Student: What surface does the binder cover on the transcriptional repressor NrdR?

The target: MDCPFCSSQQSRVTDKRSSPGGIRRRRECLKCKRRYTTYEKISENGIFVLKKNGTKERFDRVKIETGVEKAFEKRPITKEQIEKMVKEIEEQLRRKGNKEVKSSIIGELVMRKIKKLDNVAYLRFASVYRDFQNIKDFKQELKDL

The starting design, an 81-residue minibinder: QRRFRREREIIEEFPRLSPEQRIEALAQFMRMFFRLLQFWRNGEEEDEEDAEEANALLDRAAELLIDVFREEKKRRRRAAQ

Modelled complex:
């Protein structure tokens, strides 16, 4: 925690109080001696993504937005539309309440949303997400359009 | 010299074909499209001009393929009614 006045990372806690939404701490900067208050809150329960290789990482809206933006490169779709789509996906995942979600499930949700907006972008994204290795896989995606 | 001359020629000629001719040429067109798609996936180290051309060709080819499959789907639905 950087001091808001001098950016020193050295402080001491002079008072600590719990509240319904978190922990309130009074701090004193060890460098400039000014006092300030910080609040510590438990963040909303995070969603963790189970990758194919067995690793876990925290759900990152920005990472998904970046991948979707690449699929829509030079397509007539706005960044606001992409952000809305990804927000809707995050909301769907939170509504289900699962703490851990397979990356495959997130990918399917993303593909369904892209498909409604732009079939070219859908094929681009699907080629990466499904890792097309042959023409048969590709034909199957075209038939579902 | 342009790297994607053959692909461009195939894409430019495809809409000039009759619907029946497009069905006959579809397999070759799909193989060409799949090669462009692979290039798009793996092309991080390619020349910027080549990457832009590949993207443009990929988009045009994708639109043509989608149209063919949609028209065939519509035809099958009408025949089933």
């Amino acid at each position: 925690m950087d001091c808001p006045f001098c950016s020193s990372q050295q402080s001491r806690v002079t008072d600590k109080r719990s509240s319904p939404g978190g922990i309130r701490r009074r701090r004193e900067c060890l460098k400039c001696k000014r006092r300030y208050t910080t609040y510590e809150k438990i963040s909303e329960n995070g969603i963790f993504v189970l990758k194919k290789n067995g690793t876990k990482e925290r759900f990152d809206r920005v990472k998904i937005e970046t991948g979707v933006e690449k699929a829509f490169e030079k397509r007539p779709i706005t960044k606001e539309q992409i952000e809305k789509m990804v927000k809707e996906i995050e909301e769907q995942l939170r509504r289900k309440g699962n703490k851990e979600v397979k990356s495959s499930i997130i990918g399917e949700l993303v593909m369904r949303k892209i498909k409604k907006l732009d079939n070219v972008a859908y094929l681009r994204f699907a080629s990466v997400y499904r890792d097309f290795q042959n023409i048969k896989d590709f034909k199957q995606e075209l038939k579902d359009l | 010299q342009r790297r994607f001359r053959r692909e461009r020629e195939i894409i430019e000629e495809f809409p000039r074909l009759s619907p029946e001719q497009r069905i006959e040429a579809l397999a070759q067109f799909m193989r060409m499209f799949f090669r462009l798609l692979q290039f798009w996936r793996n092309g991080e180290e390619e020349d910027e001009e080549d990457a832009e051309e590949a993207n443009a060709l990929l988009d045009r080819a994708a639109e043509l393929l989608i149209d063919v499959f949609r028209e065939e789907k519509k035809r099958r639905r009408r025949a089933a009614q």

Tutor: A patch of helices and loops, mixing greasy and charged side chains. Every structure and outcome here is computed, not measured. The starting design has no reliable pose, so its contacts are unknown.

Student: Is this binder improved by D59F+F69H, in its third helix?

Tutor: It appears not; binding worsens. The variant also lacks a reliable pose, so no contacts explain why.

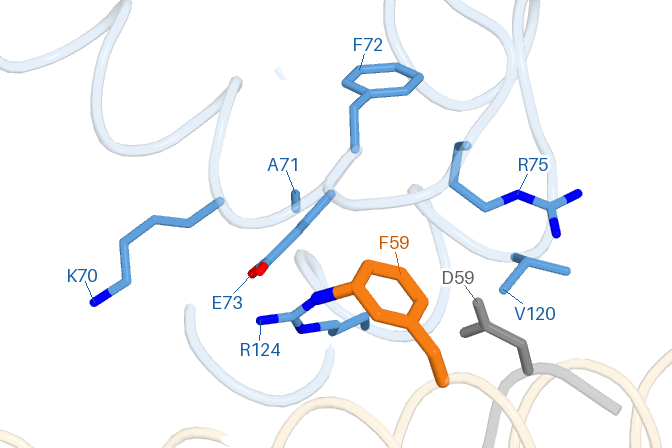
D59F near target Glu73, Arg75 and Arg124; close-ups show old side chains gray, new ones orange and target residues blue. Only one of the repeated predictions is pictured each time, with dashes for its possible hydrogen bonds; the discussion ignores those that don't recur across predictions.

Student: What's the likely effect of E52S, in the same helix?

Tutor: Likely no real change. The pose stays uncertain without that negative charge.

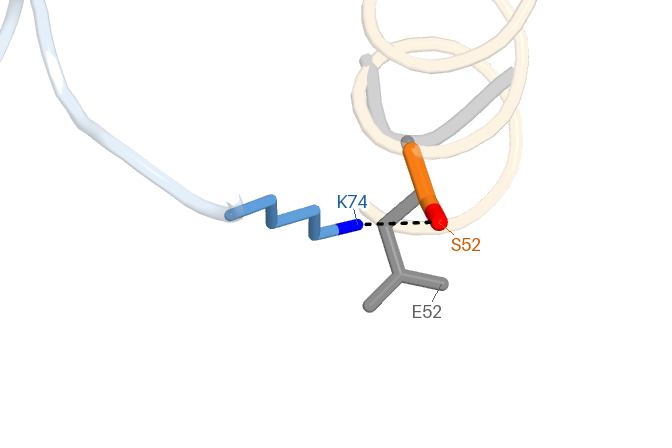
E52S near target Lys74.

Student: How would you describe the impact of F34H+W40F+A62L, spanning the second and third helices?

Tutor: Negative, most likely. With no settled pose, I can't single out a cause.

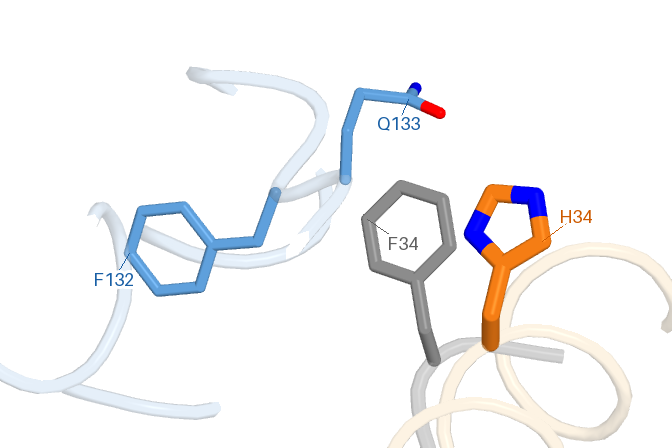
F34H near target Phe132 and Gln133, with the old binder overlaid on the new pose.

Student: Is F34Y+I66A, in those same helices, an improvement or a regression?

Tutor: A predicted regression. Again there is no dependable pose to interpret.

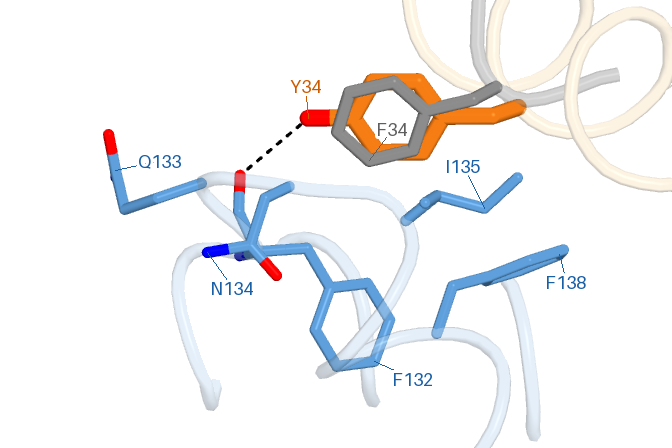
F34Y near target Phe132, Ile135 and Phe138.

Student: Is the binder improved by A27E+Q38M+D59N, also in those helices?

Tutor: It appears so, greatly, and this becomes the running best. A pose emerges: binder Glu27 forms a salt bridge with target Lys139, and Met38 grazes target Ser127 and Phe132. Binder Asn59 hydrogen-bonds to target Arg124 and the Glu73 backbone. A neutral amide may suit that mixed-charge spot, but the three replacements share the credit.

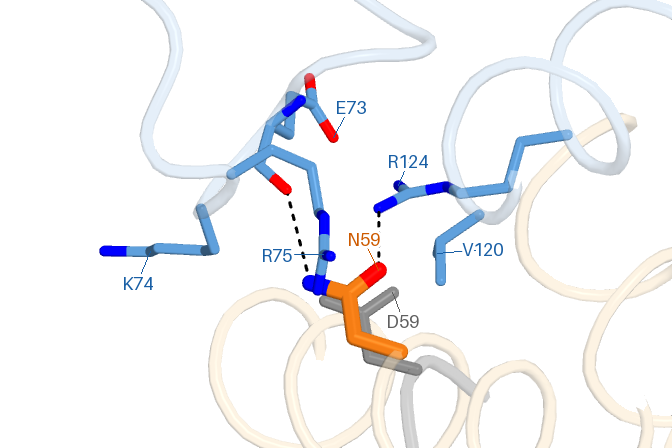
D59N near target Glu73, Arg75 and Arg124.

Student: Binder Asn55 hydrogen-bonds to target Glu73 and Arg124 and touches Lys74. What's the likely effect of N55Y?

Tutor: Likely a large loss, and the pose becomes unreliable. A bulky ring probably can't reproduce the small amide's pair of bonds.

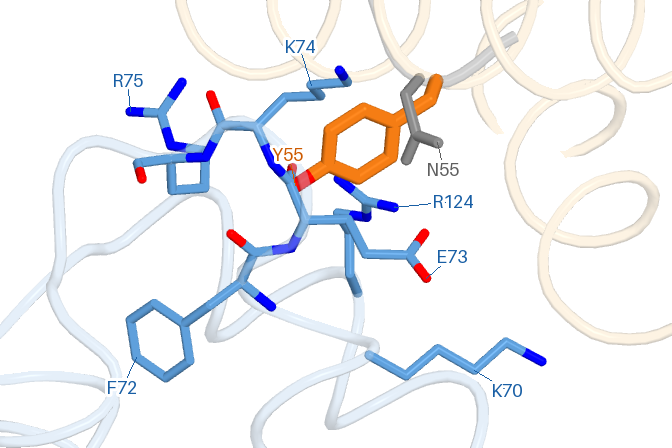
N55Y overlaid on the earlier pose, near target Glu73, Lys74 and Arg124.

Student: Binder Met30 touches target Phe138 and Lys139. Binder Trp40 lies against target Lys70, Ala71, Arg124 and Val128 and bonds to Glu73. How would you describe M30L+W40D?

Tutor: Strongly negative, most likely. Leu30 touches target Ile135 and Phe138, while Asp40 makes only a salt bridge to target Arg124. I suspect one charge pair can't replace the ring's broad coverage, though Leu30 may contribute.

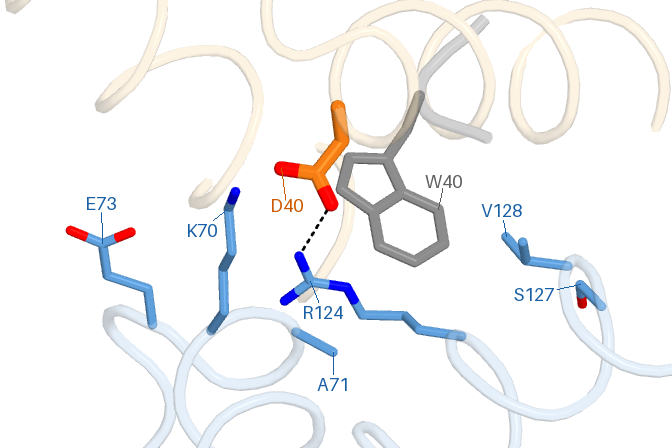
W40D near target Lys70, Glu73, Arg124 and Val128.

Student: Binder Phe34 rests on target Phe132, Asn134, Ile135 and Phe138, and binder Arg70 grazes target Asn119. Is F34Y+R70H an improvement or a regression?

Tutor: Neither; it is predicted to perform on par and isn't kept. Tyr34 retains those contacts and bonds to the target's Asn134 backbone, while His70 makes no lasting contact. Either ring seems to fit at 34.

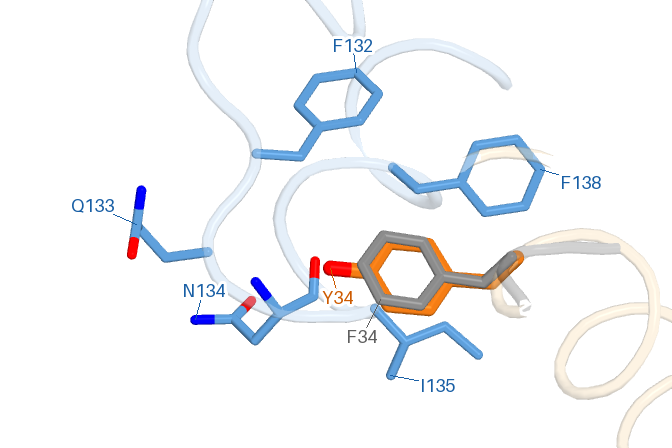
F34Y near target Phe132, Asn134, Ile135 and Phe138.

Student: Binder Phe33 meets target Phe138, and binder Leu58 meets target Arg124. Is the design improved by F33K+L58I?

Tutor: It appears not; binding worsens sharply. Lys33 only brushes target Phe138, while Ile58 still meets Arg124. A charge beside that ring may be costly, as may isoleucine's branching within a helix.

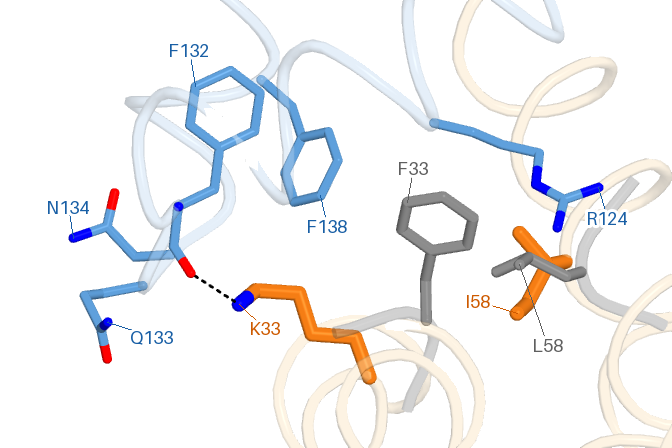
F33K+L58I near target Arg124 and Phe138, with the old binder overlaid on the new pose.

Student: Binder Arg41 bonds to the backbone of target Ser127 and Phe132, touches Val128 and pairs with Asp131. What's the likely effect of R41D?

Tutor: Likely a loss. Asp41 still touches target Val128 and makes a backbone bond with Lys70, but the old bonds vanish. Aspartate is presumably too short, and its charge would repel Asp131.

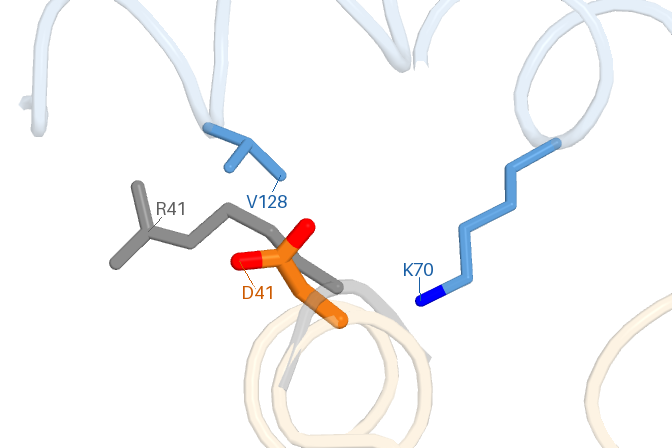
R41D near target Lys70 and Val128, with the old binder overlaid on the new pose.

Student: Binder Asn55 and Leu58 both contact target Arg124, and Asn55 also bonds to Glu73. How would you describe N55Y+L58Q?

Tutor: Negative, most likely. Tyr55 bonds to target Glu73 and Gln58 to Arg124, but binder Trp40 and Asn59 lose their bonds to Glu73. The ring may disturb that polar network.

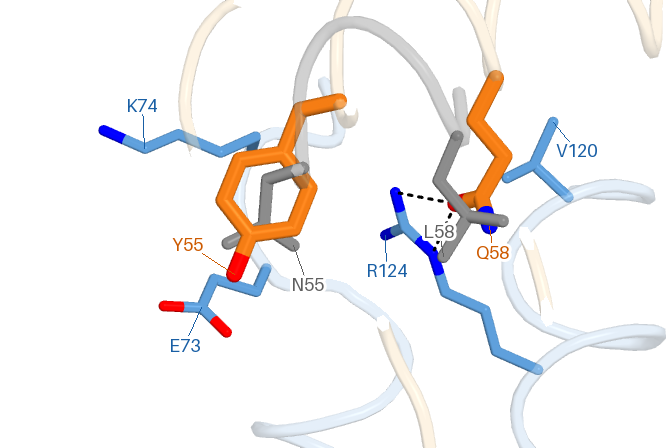
N55Y+L58Q near target Glu73, Lys74 and Arg124.

Student: Binder Ala62 touches target Val120, and binder Lys73 bonds to the backbone of target Leu145. Is A62L+K73R an improvement or a regression?

Tutor: A large predicted improvement, and the new running best. Leu62 reaches target Val120, Leu123, Arg124 and Phe138, plausibly filling a greasy hollow that alanine leaves open. Binder Arg73 bonds to the backbone of both target Lys143 and Leu145, so either replacement could matter.

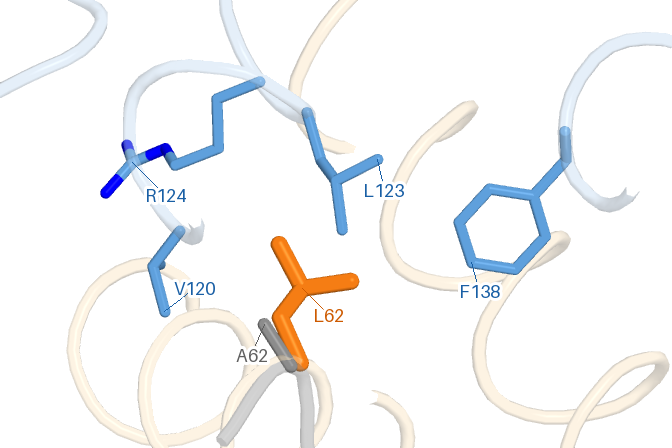
A62L near target Val120, Leu123, Arg124 and Phe138.

Student: Binder Ala56, in the third helix, has no lasting target contact. Is the design improved by A56E?

Tutor: It appears not; binding worsens. Glu56 makes none either. Binder Met38 and Glu63 lose contact with target Phe132 and Val120, respectively, but the cause is unclear.

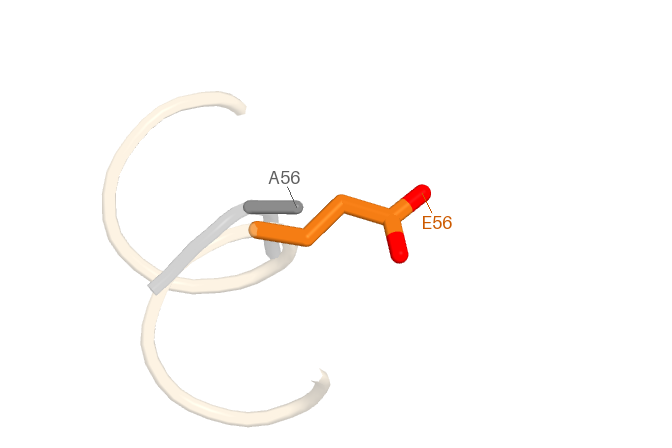
A56E, with no target residue close enough to draw.

Student: With binder Asn55 still bonding to target Glu73 and Arg124, and Ala56 out of contact, what's the likely effect of N55Y+A56E?

Tutor: Likely a large loss. Tyr55 leans on target Glu73 and Lys74 without hydrogen bonds, and binder Phe34 leaves target Phe132 and Phe138. This is worse than A56E alone, again implicating the tyrosine.

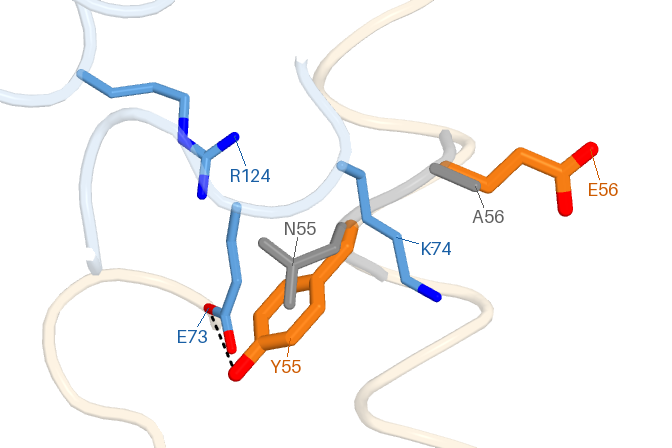
N55Y+A56E near target Glu73, Lys74 and Arg124.

Student: Binder Phe33, in the second helix, now has no steady target contact. How would you describe F33T?

Tutor: Positive, most likely, and it becomes the running best. Thr33 settles against target Phe138. A small, uncharged side chain may fit beside Leu62 better than a ring does.

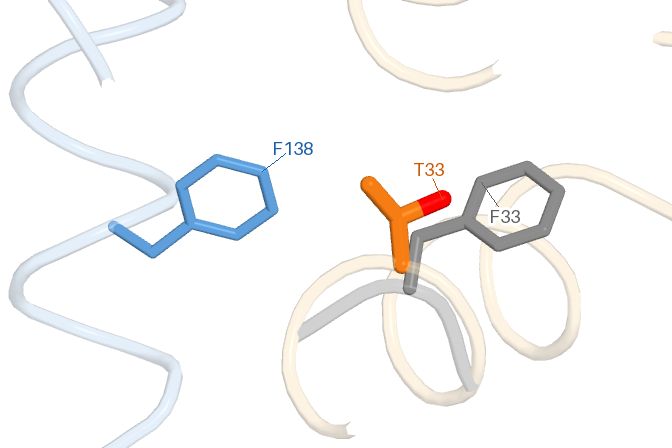
F33T near target Phe138.

Student: Binder Arg31 touches target Ile135, and Leu62 sits among target Val120, Leu123, Arg124 and Phe138. Is R31K+L62F an improvement or a regression?

Tutor: A predicted regression. Both keep their partners, but binder Phe34 and Leu37 lose target Phe132, and Leu37 also loses Arg124. The larger ring may nudge the second helix away.

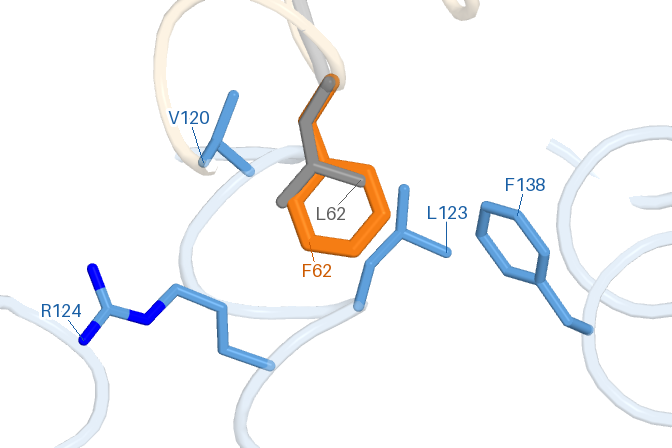
L62F near target Val120, Leu123, Arg124 and Phe138.

Student: Is the binder improved by R31K alone, at that contact with target Ile135?

Tutor: It appears not; nothing much changes, so Arg31 stays. Lysine's long stem also touches Ile135, which points to Phe62 for the previous round's loss.

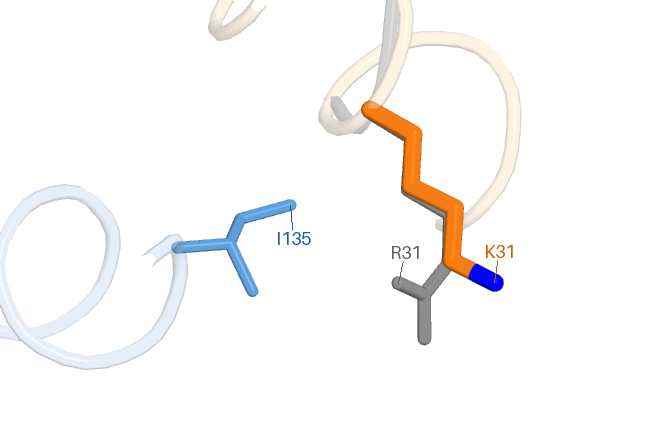
R31K near target Ile135.

Student: Binder Glu63 pairs with target Arg75, and binder Phe69 rests on target Leu142 and Lys143. What's the likely effect of E63K+F69N?

Tutor: Likely no real change, and it isn't kept. Lys63 loses the salt bridge and skims target Val120, while Asn69 bonds to the backbone of Leu142 and Lys143. The new bonds may offset the losses.

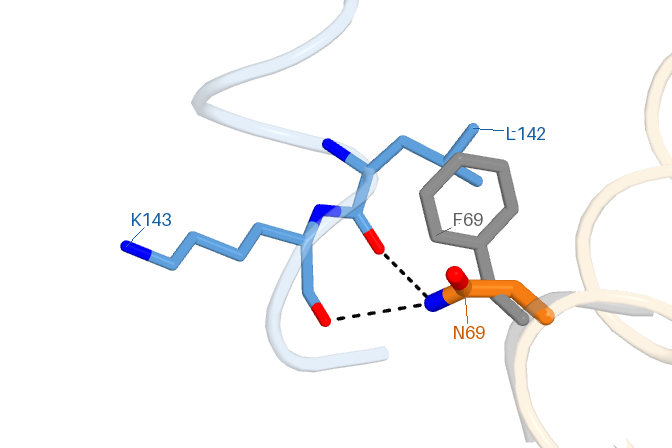
F69N near target Leu142 and Lys143.

Student: Binder Leu37 touches target Arg124, Ser127, Phe132 and Phe138. Binder Glu52 pairs with target Lys74, and Leu62 occupies its hollow. How would you describe L37R+E52G+L62I?

Tutor: Strongly negative, most likely. Arg37 bonds to the backbone of target Ser127 and Phe132 but abandons the ring contacts. Gly52 loses the salt bridge, and Ile62 misses target Phe138. Thinner hydrophobic packing may be responsible, though the three effects can't be separated.

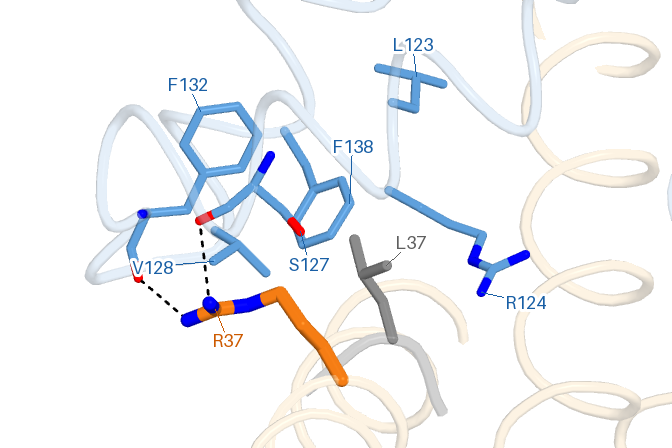
L37R near target Arg124, Ser127, Phe132 and Phe138.

Student: Which design is best overall?

Tutor: The one carrying A27E+Q38M+D59N, A62L+K73R and F33T. It has a confidently modelled interface and is predicted to bind far better than the start.

Its sequence: QRRFRREREIIEEFPRLSPEQRIEALEQFMRMTFRLLMFWRNGEEEDEEDAEEANALLNRALELLIDVFREERKRRRRAAQ

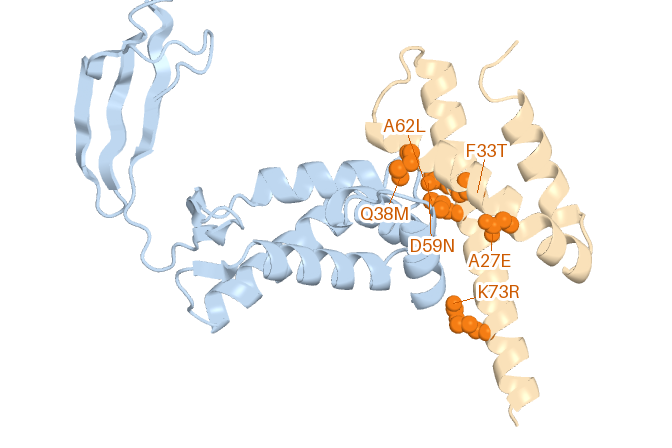
The final complex, with the target pale blue, the binder pale orange and side chains that differ from the start as orange spheres.

Student: What does this target want from a binder?

Tutor: The predictions favor a hydrophobic core against target Val120, Leu123, Phe132, Ile135 and Phe138, supplied by an aromatic ring at binder position 34 and leucines at 37 and 62. Small, uncharged Thr33 sits alongside, and binder Leu65 and Ile66 extend the core toward target Leu142 and Leu145.

Around it, they favor binder Trp40, Asn55 and Asn59 at target Glu73 and Arg124, and binder Arg41 at target Asp131 and the nearby backbone. Binder Arg73 reaches the target's last residue, while positions 31, 63 and 69 seem more forgiving.

They disfavor tyrosine at binder position 55, aspartate at 41, glutamate at 56 and probably phenylalanine at 62. Charges at 33, 37 and 40 also look risky, though each appears only alongside other replacements.